A minibinder for a bacterial Fido domain-containing protein

Let's begin with the surface our binder covers. It belongs to a bacterial Fido domain-containing protein, and it consists of a loop and neighboring helices, where nonpolar side chains lie among charged ones. All the structures and binding effects we will discuss come from computation, and none has been measured.

Here is the target: MTIQQQLKSLQKLSGLTQAELAARLGVTFVALNRWVNGKAVPRPKMQEKIKTLYKEYSGEKQIPATVLEAKKQLIAATGKKHKNVLKEILDNPDIRDQFYLSLTYNSNRIEGSTLSEGDTAAILFQNAALPNKSLVEQLEAKNHQAALQYLFEHLSAKKPIDEELILKLHSILMNAIRSDAGVYRNHGVRIMGTHVPTANYQKVPELMKELVRDIKSKADEVAHIAHIHWRFEKIHPFGDGNGRIGRLLMHAMALRENLAPVVVLQEKRRLYAAYLNKAQMKDDQSLLEDFVCDAILEGYRILERKPKTRRREQK

And here is our starting binder, 66 residues long: MTKEERKELLKFGALIQAIYRYYSYSGDYGDSSSDDFDNDWKKNSKKAMKAFKKAYPDLYEELMNY

The predicted pose of the binder on its target:
């Protein structure tokens, strides 16, 4: 591909405007615009920077097994400091509320919510009703928090990750939003923005039973979380809410194994989508697995965040 | 350097990089509690990356492409 073709493809893949892409590359809008339109050619050093960024968003990036092993080693080392992650979350209201906020905000934002993090915090913790935001978006935030609460209680009671849990989480998530809350779809669907076919709706119940049988703990749970996640999203068992349920399921699997929740940042949604697509289309989950490592480490950052205090006490 | 030794050094460099990124991340989630994150780990891992670059420049360059 030419540099011009890489830049045009990068705009599409990243969802960045030319102005945003120029800022990301450390150049002016005018310079980037000239390259995109073929009126100039970037210097070789900038061509390499463009190529690296293109490989990241296209899923052409290669992750050596040793680099992935290093991230898993860091996760294991970090995890030794946290003997019971779920108990730590539930016993510390500040940490618990940070997870409610982060997981709700990011997951809803990935699905197109317009609520800011501040909007979400006001809705979840101040019972605010925001006049300039739709009732549905605000209910989606409240329902996601309720689904997390149910999930944490379910796992704290040592109950299994099974089909009943998945249907119950969807019932809570879609309560008062959809008439098919807690019910598998009875029609065909497409995952927007991908060429990955979804399962035949008549096979969804059988495929979900098979998926749930495969949820058993495995030695490499990070790889297992990534694997179950892209399979769940390929089945696409509900009429709506599959992305949020799939991410709740990742939290369930992580917490069951005493890992931090899998925090998928909304800023990374394009990379997340690209790596999920590569796993489904190419049978290569290495980038998704690497992404899940980073998402678990983000969960540990929340766990290890010091209590909010005056700055001088921490310095 | 043997192929096995090279593999272990790459893994060690990747671990230092992962530690540095873990303690450096405060960006897009805008959380002010990131200012409270342990700066000694960030500082020491940055020093370790500089030492790694000096000792193993080819491996360092390989890591920067991931």

The binder's first helix lies against target Thr66, Val67, Ala70 and Leu74 and reaches the helical stretch from Leu297 to Glu304, while its tail rests near target Pro64. Each variant makes replacements in the best binder so far, which I'll call the parent sequence.

We start with D28H, Y29N and L63F. Binder Asp28, in a loop, has no lasting contact, Tyr29 in helix 2 grazes target Glu267 and Arg305, and Leu63 in helix 4 grazes target Val67. According to the structural model, the combination greatly decreases binding. The binder can no longer be placed reliably, and such light contacts hardly explain why.

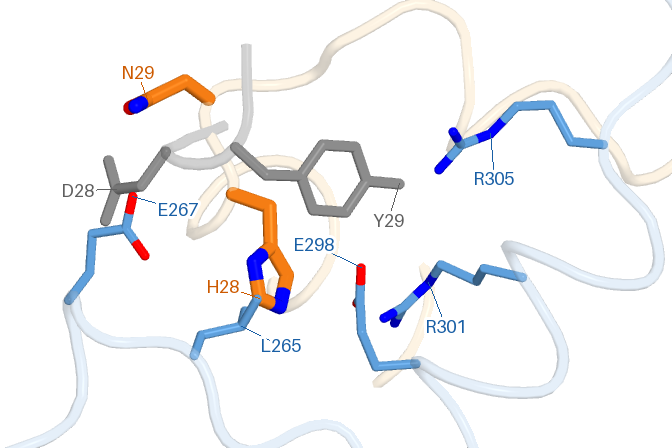
Y29N and D28H are laid onto the parent's pose, with old side chains gray, new ones orange, and target residues including Glu267, Glu298 and Arg305 blue. These views use one predicted model apiece and draw its polar contacts as dashes; some don't hold up in repeat predictions, and the text doesn't count them.

Now take Y22W. Tyr22, in the binder's first helix, rests against target Leu297, Tyr300 and Arg301, with a backbone hydrogen bond to Arg301 and another hydrogen bond to Glu304. With Y22W, the predicted association seems to deteriorate sharply, leaving no dependable pose. Tryptophan is bulkier and lacks the hydroxyl, so an aromatic ring alone is apparently not enough.

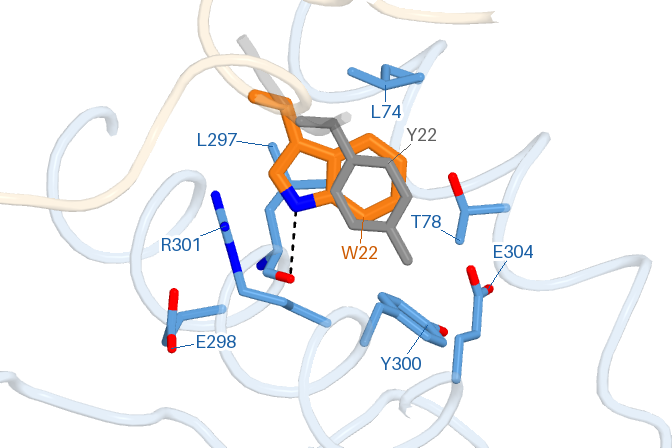
Y22W is shown among target Leu74, Leu297, Tyr300, Arg301 and Glu304.

In the same helix, Q17K replaces a glutamine with no regular target partner. Computationally, this variant binds more favorably than the parent sequence, so we keep it. The lysine finds no partner either, and the contacts leave the gain unexplained.

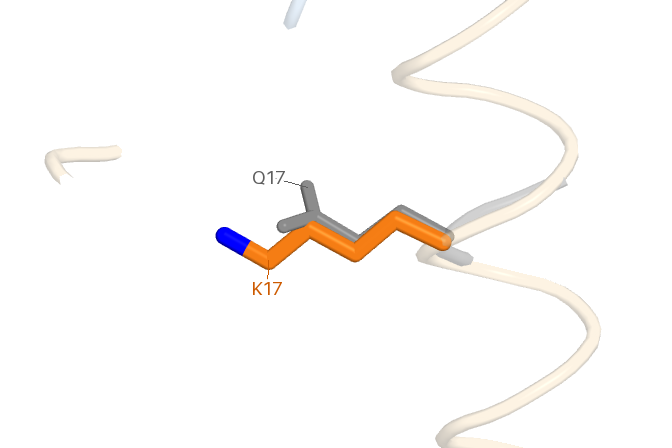
Q17K is shown with no target residue close enough to draw.

Next come I19D, D28E and Y66Q. Binder Ile19 leans on target Leu74, Asp28 is free of the target, and terminal Tyr66 covers target Pro64 and Val67, with a backbone hydrogen bond to Lys61. The set likely disfavors complex formation, and strongly. No credible pose emerges. A charge beside Leu74 and the loss of the terminal ring could both hurt, but we cannot separate the replacements.

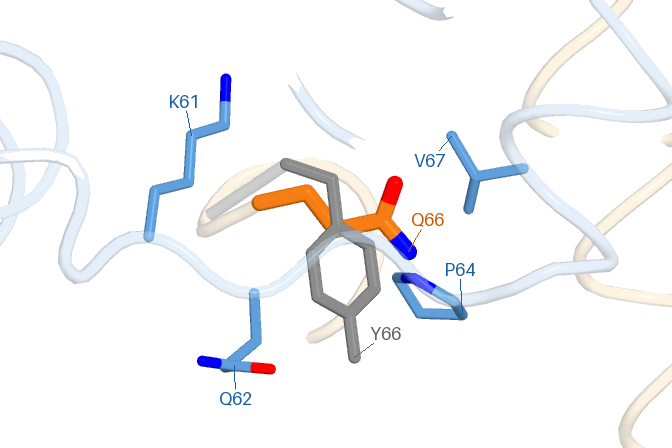
Y66Q is laid onto the parent's pose beside target Lys61, Gln62, Pro64 and Val67.

What about Y66W alone, at that same spot on target Pro64 and Val67? It makes for a worse predicted binder. Tryptophan keeps the local contacts, but the pose shifts: binder Leu15 and Ile19 leave target Leu74, and Tyr22 loses a hydrogen bond that the parent makes to the backbone of target Tyr300. The larger ring may be nudging the first helix out of place.

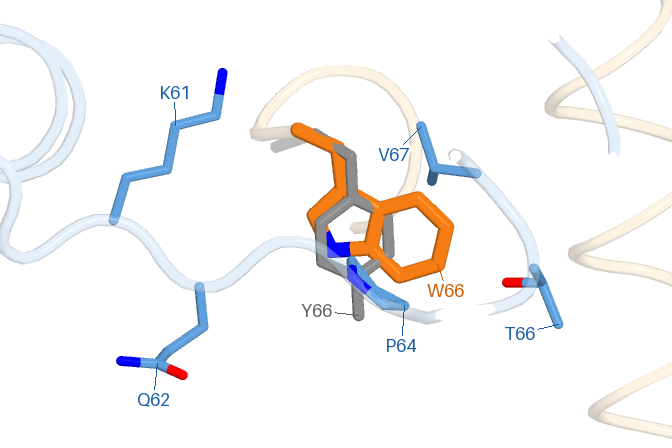
Y66W is shown near target Lys61, Pro64 and Val67.

Consider R21M, Y25F and D36E. Binder Arg21 in helix 1 and loop residue Tyr25 brush target Arg301, while Asp36, also in a loop, has no stable contact. According to the model, binding is essentially unaffected. Met21 makes a backbone hydrogen bond to Arg301 and Glu36 grazes target Lys306, but Phe25 disengages and Tyr22 loses its bond to Tyr300. Perhaps these changes cancel, and the parent stays.

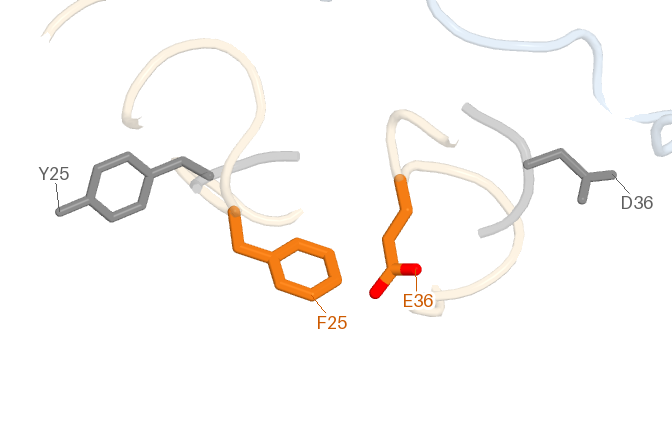
D36E and Y25F are shown with the parent laid onto the new pose and no target residue nearby.

Y22L and Y29Q replace the tyrosine on target Leu297, Tyr300 and Arg301, and another that now lies against target Gln98 and Arg305. With this pair, the modelled association seems to deteriorate severely. The placement becomes uncertain, plausibly because leucine offers neither ring nor hydroxyl, although Y29Q may contribute.

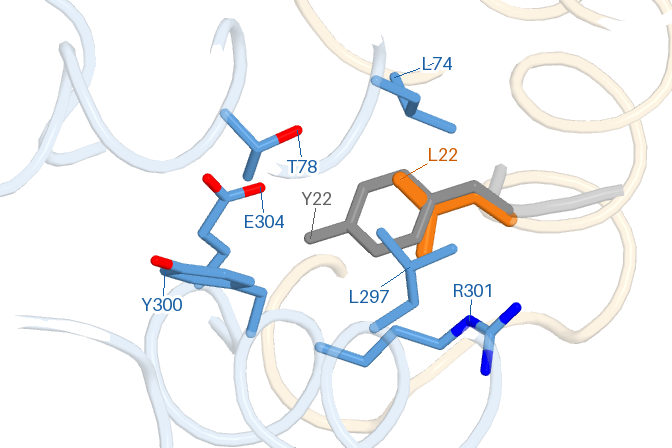
Y22L is laid onto the parent's pose among target Leu297, Tyr300, Arg301 and Glu304.

We turn to K11L and W41N. Binder Lys11, in helix 1, forms a salt bridge with target Glu69, while Trp41 in helix 3 stays clear of the target. Computationally, the variant binds better, and it becomes our parent sequence. Leu11 sits against Glu69 and Ala70. The pose shifts, and binder Tyr66 now also presses on target Lys61 and Ile63, though the binder's hydrogen bonds to Lys61 and Tyr300 disappear. Nonpolar packing may outweigh the lost polar interactions, but neither replacement is tested alone.

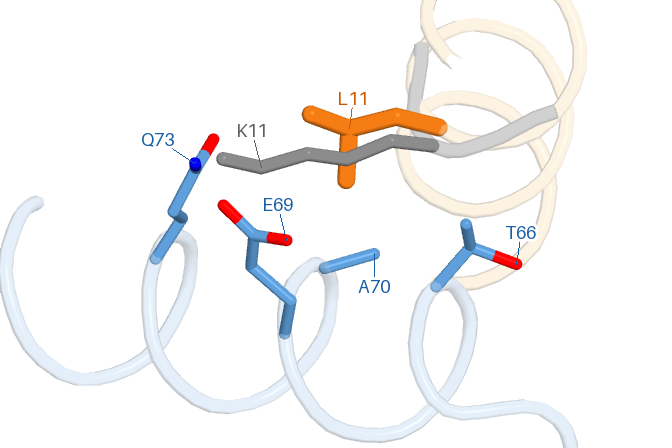
K11L is shown beside target Thr66, Glu69, Ala70 and Gln73.

Now try R21K, D28T and L63Y. In this parent, Arg21 has a backbone hydrogen bond to target Arg301 and sits near the likewise positive target Lys268. Binder Asp28 meets target Glu267, and Leu63 skims Val67. These replacements likely disfavor complex formation in the model. Lys21 loses contact, Thr28 and Tyr63 only brush the target, and the binder shifts, drawing Tyr66 off target Ile63. Those losses may together account for the decline.

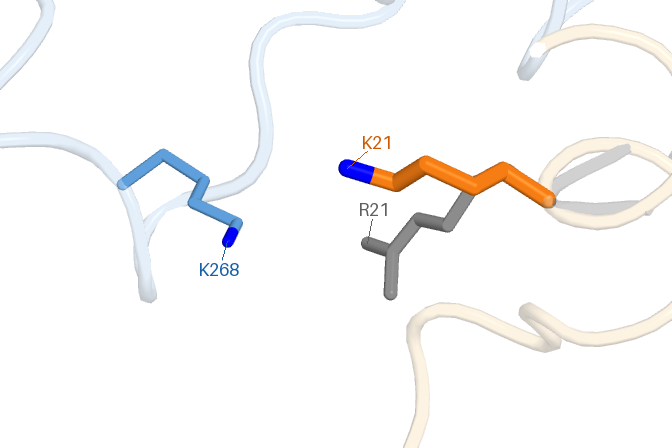
R21K is shown with target Lys268.

S33D changes a serine in the binder's second helix that just reaches target Lys308. It makes for an essentially unchanged predicted binder, and we set it aside. Asp33 forms a salt bridge with Lys308, and Leu11 picks up target Thr66. The bridge may add little because water competes for both charges.

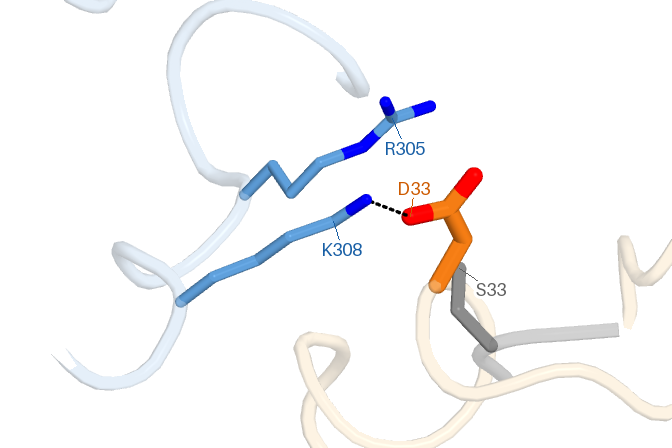
S33D is shown near target Arg305 and Lys308.

Then we have Y22N with D31F. Binder Tyr22 now touches target Leu74 as well as its earlier partners, whereas Asp31 in helix 2 has no persistent contact. According to the structural model, the pair decreases binding drastically, and no trustworthy pose remains. Asparagine can hydrogen bond but is probably too short to fill the tyrosine's place, though D31F could share the blame.

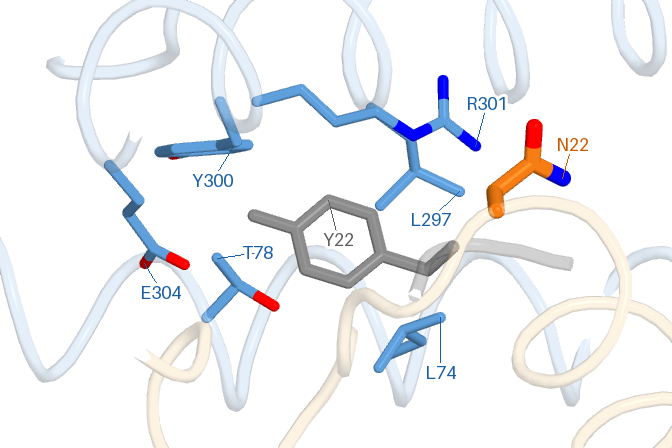
Y22N is laid onto the parent's pose near target Leu74, Leu297, Tyr300 and Glu304.

D28S and Y66N alter the aspartate on target Glu267 and the tyrosine spanning target Lys61, Ile63, Pro64 and Val67. With these, the predicted association seems to weaken. Asn66 retains only Pro64, and Ser28 merely skims target Glu117 and Arg305. Lost packing at either position could be responsible.

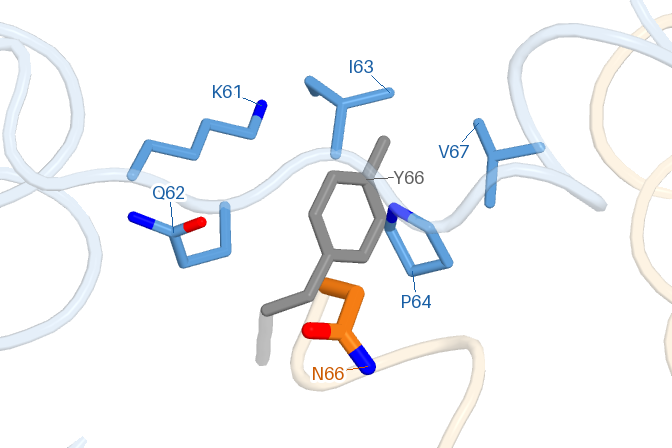
Y66N is shown beside target Lys61, Ile63, Pro64 and Val67.

In helix 2, Y29N and S33R replace a tyrosine now hydrogen bonded to target Glu298 and the serine near Lys308. Computationally, this variant binds comparably to the parent sequence, which we retain. Neither new residue holds a contact, so Tyr29 looks dispensable, at least in this background.

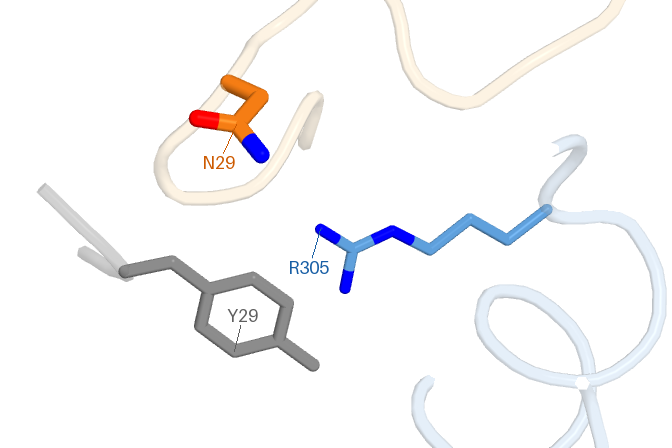
Y29N is shown near target Arg305, with the parent laid onto the new pose.

Take R21E, S33D and N44E together. Binder Arg21 still lies near target Lys268, Ser33 grazes Lys308, and Asn44 in helix 3 is unengaged. The trio likely favors complex formation, by prediction, and is carried forward. Glu21 keeps the backbone bond to Arg301, while Asp33 and Glu44 make no lasting contact. Relief of repulsion from Lys268 is a reasonable guess, since S33D alone changes little, but no variant isolates R21E, and the earlier set containing R21M brings no gain.

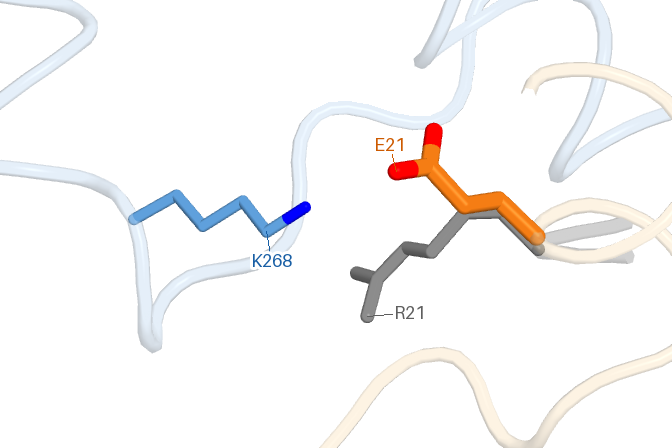
R21E is shown with target Lys268.

S32D and K42Y change residues in binder helices 2 and 3 that have no regular target partner. They make for a similar predicted binder, so the parent stands. The new side chains also stay off the interface, and Leu15 slips from target Leu74 at no evident cost.

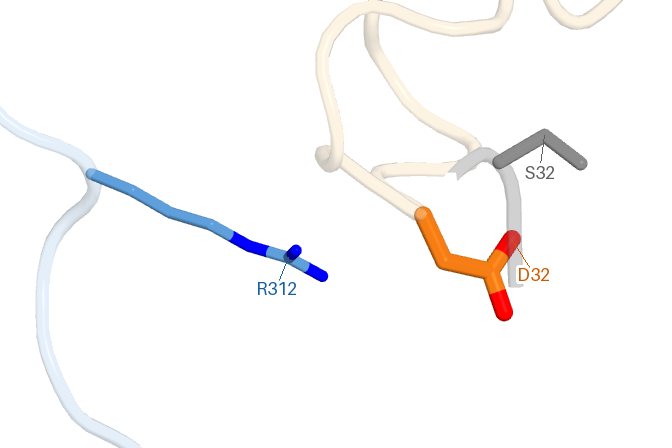
S32D is shown near target Arg312, with the parent laid onto the new pose.

Suppose we combine S32D and K42Y with D38S, at a loop position equally out of contact. According to the model, this leaves binding about the same, and we keep the parent. None of the new residues engages the target. Both Leu15 and Ile19 lose target Leu74, which suggests some tolerance there.

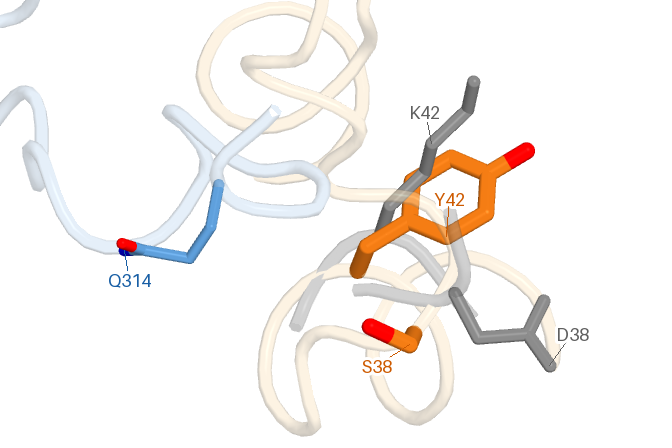
D38S and K42Y are shown with target Gln314.

K7R and G27A replace a first-helix lysine that brushes target Thr66 and a loop glycine without a partner. With these, the computed association seems to hold, and the parent is retained. The pose shifts, but Arg7 still only brushes Thr66 and Ala27 finds no partner, which may be why little changes.

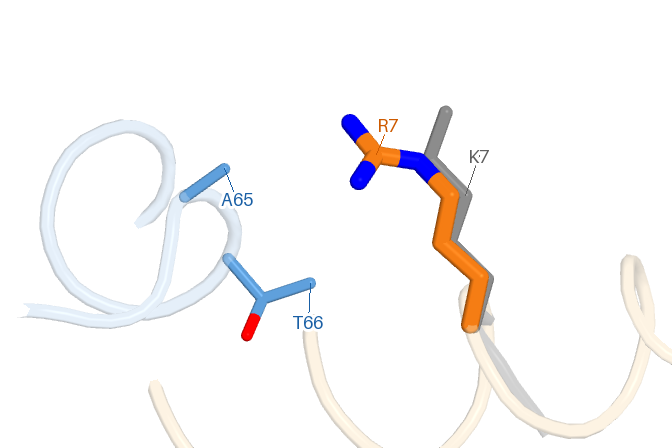
K7R is shown near target Ala65 and Thr66.

Our best design therefore carries K11L, Q17K, R21E, S33D, W41N and N44E. It is predicted to bind far better than the start, with a confidently modelled interface.

Here is its sequence: MTKEERKELLLFGALIKAIYEYYSYSGDYGDSDSDDFDNDNKKESKKAMKAFKKAYPDLYEELMNY

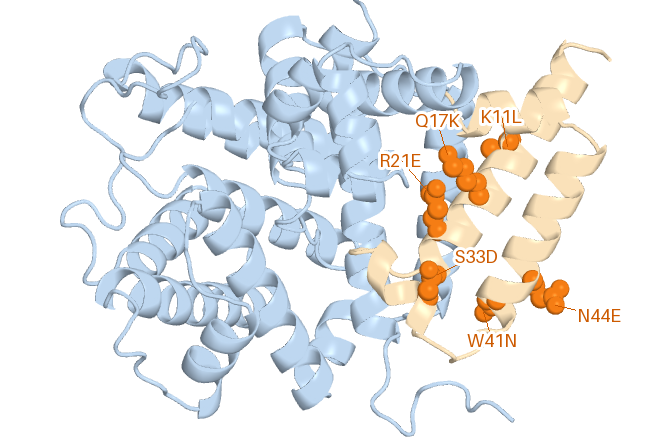
The final complex shows the target in pale blue, the binder in pale orange, and side chains that differ from the start as orange spheres.

So what does this target want? The predictions favor a nonpolar face on the binder's first helix, with Leu10, Leu11, Ala14, Leu15 and Ile19 covering target Thr66, Val67, Glu69, Ala70 and Leu74. They favor tyrosine at binder position 22, packing against target Leu297, Tyr300 and Arg301 and hydrogen bonding to Glu304, and another tyrosine at binder position 66, over the target loop around Pro64. More tentatively, they favor glutamate at position 21 over a positive charge near target Lys268.

They argue against swapping either tyrosine for something larger or smaller, and possibly against a charge at position 19. And they give us little reason to chase a salt bridge to target Lys308 at the edge of the interface.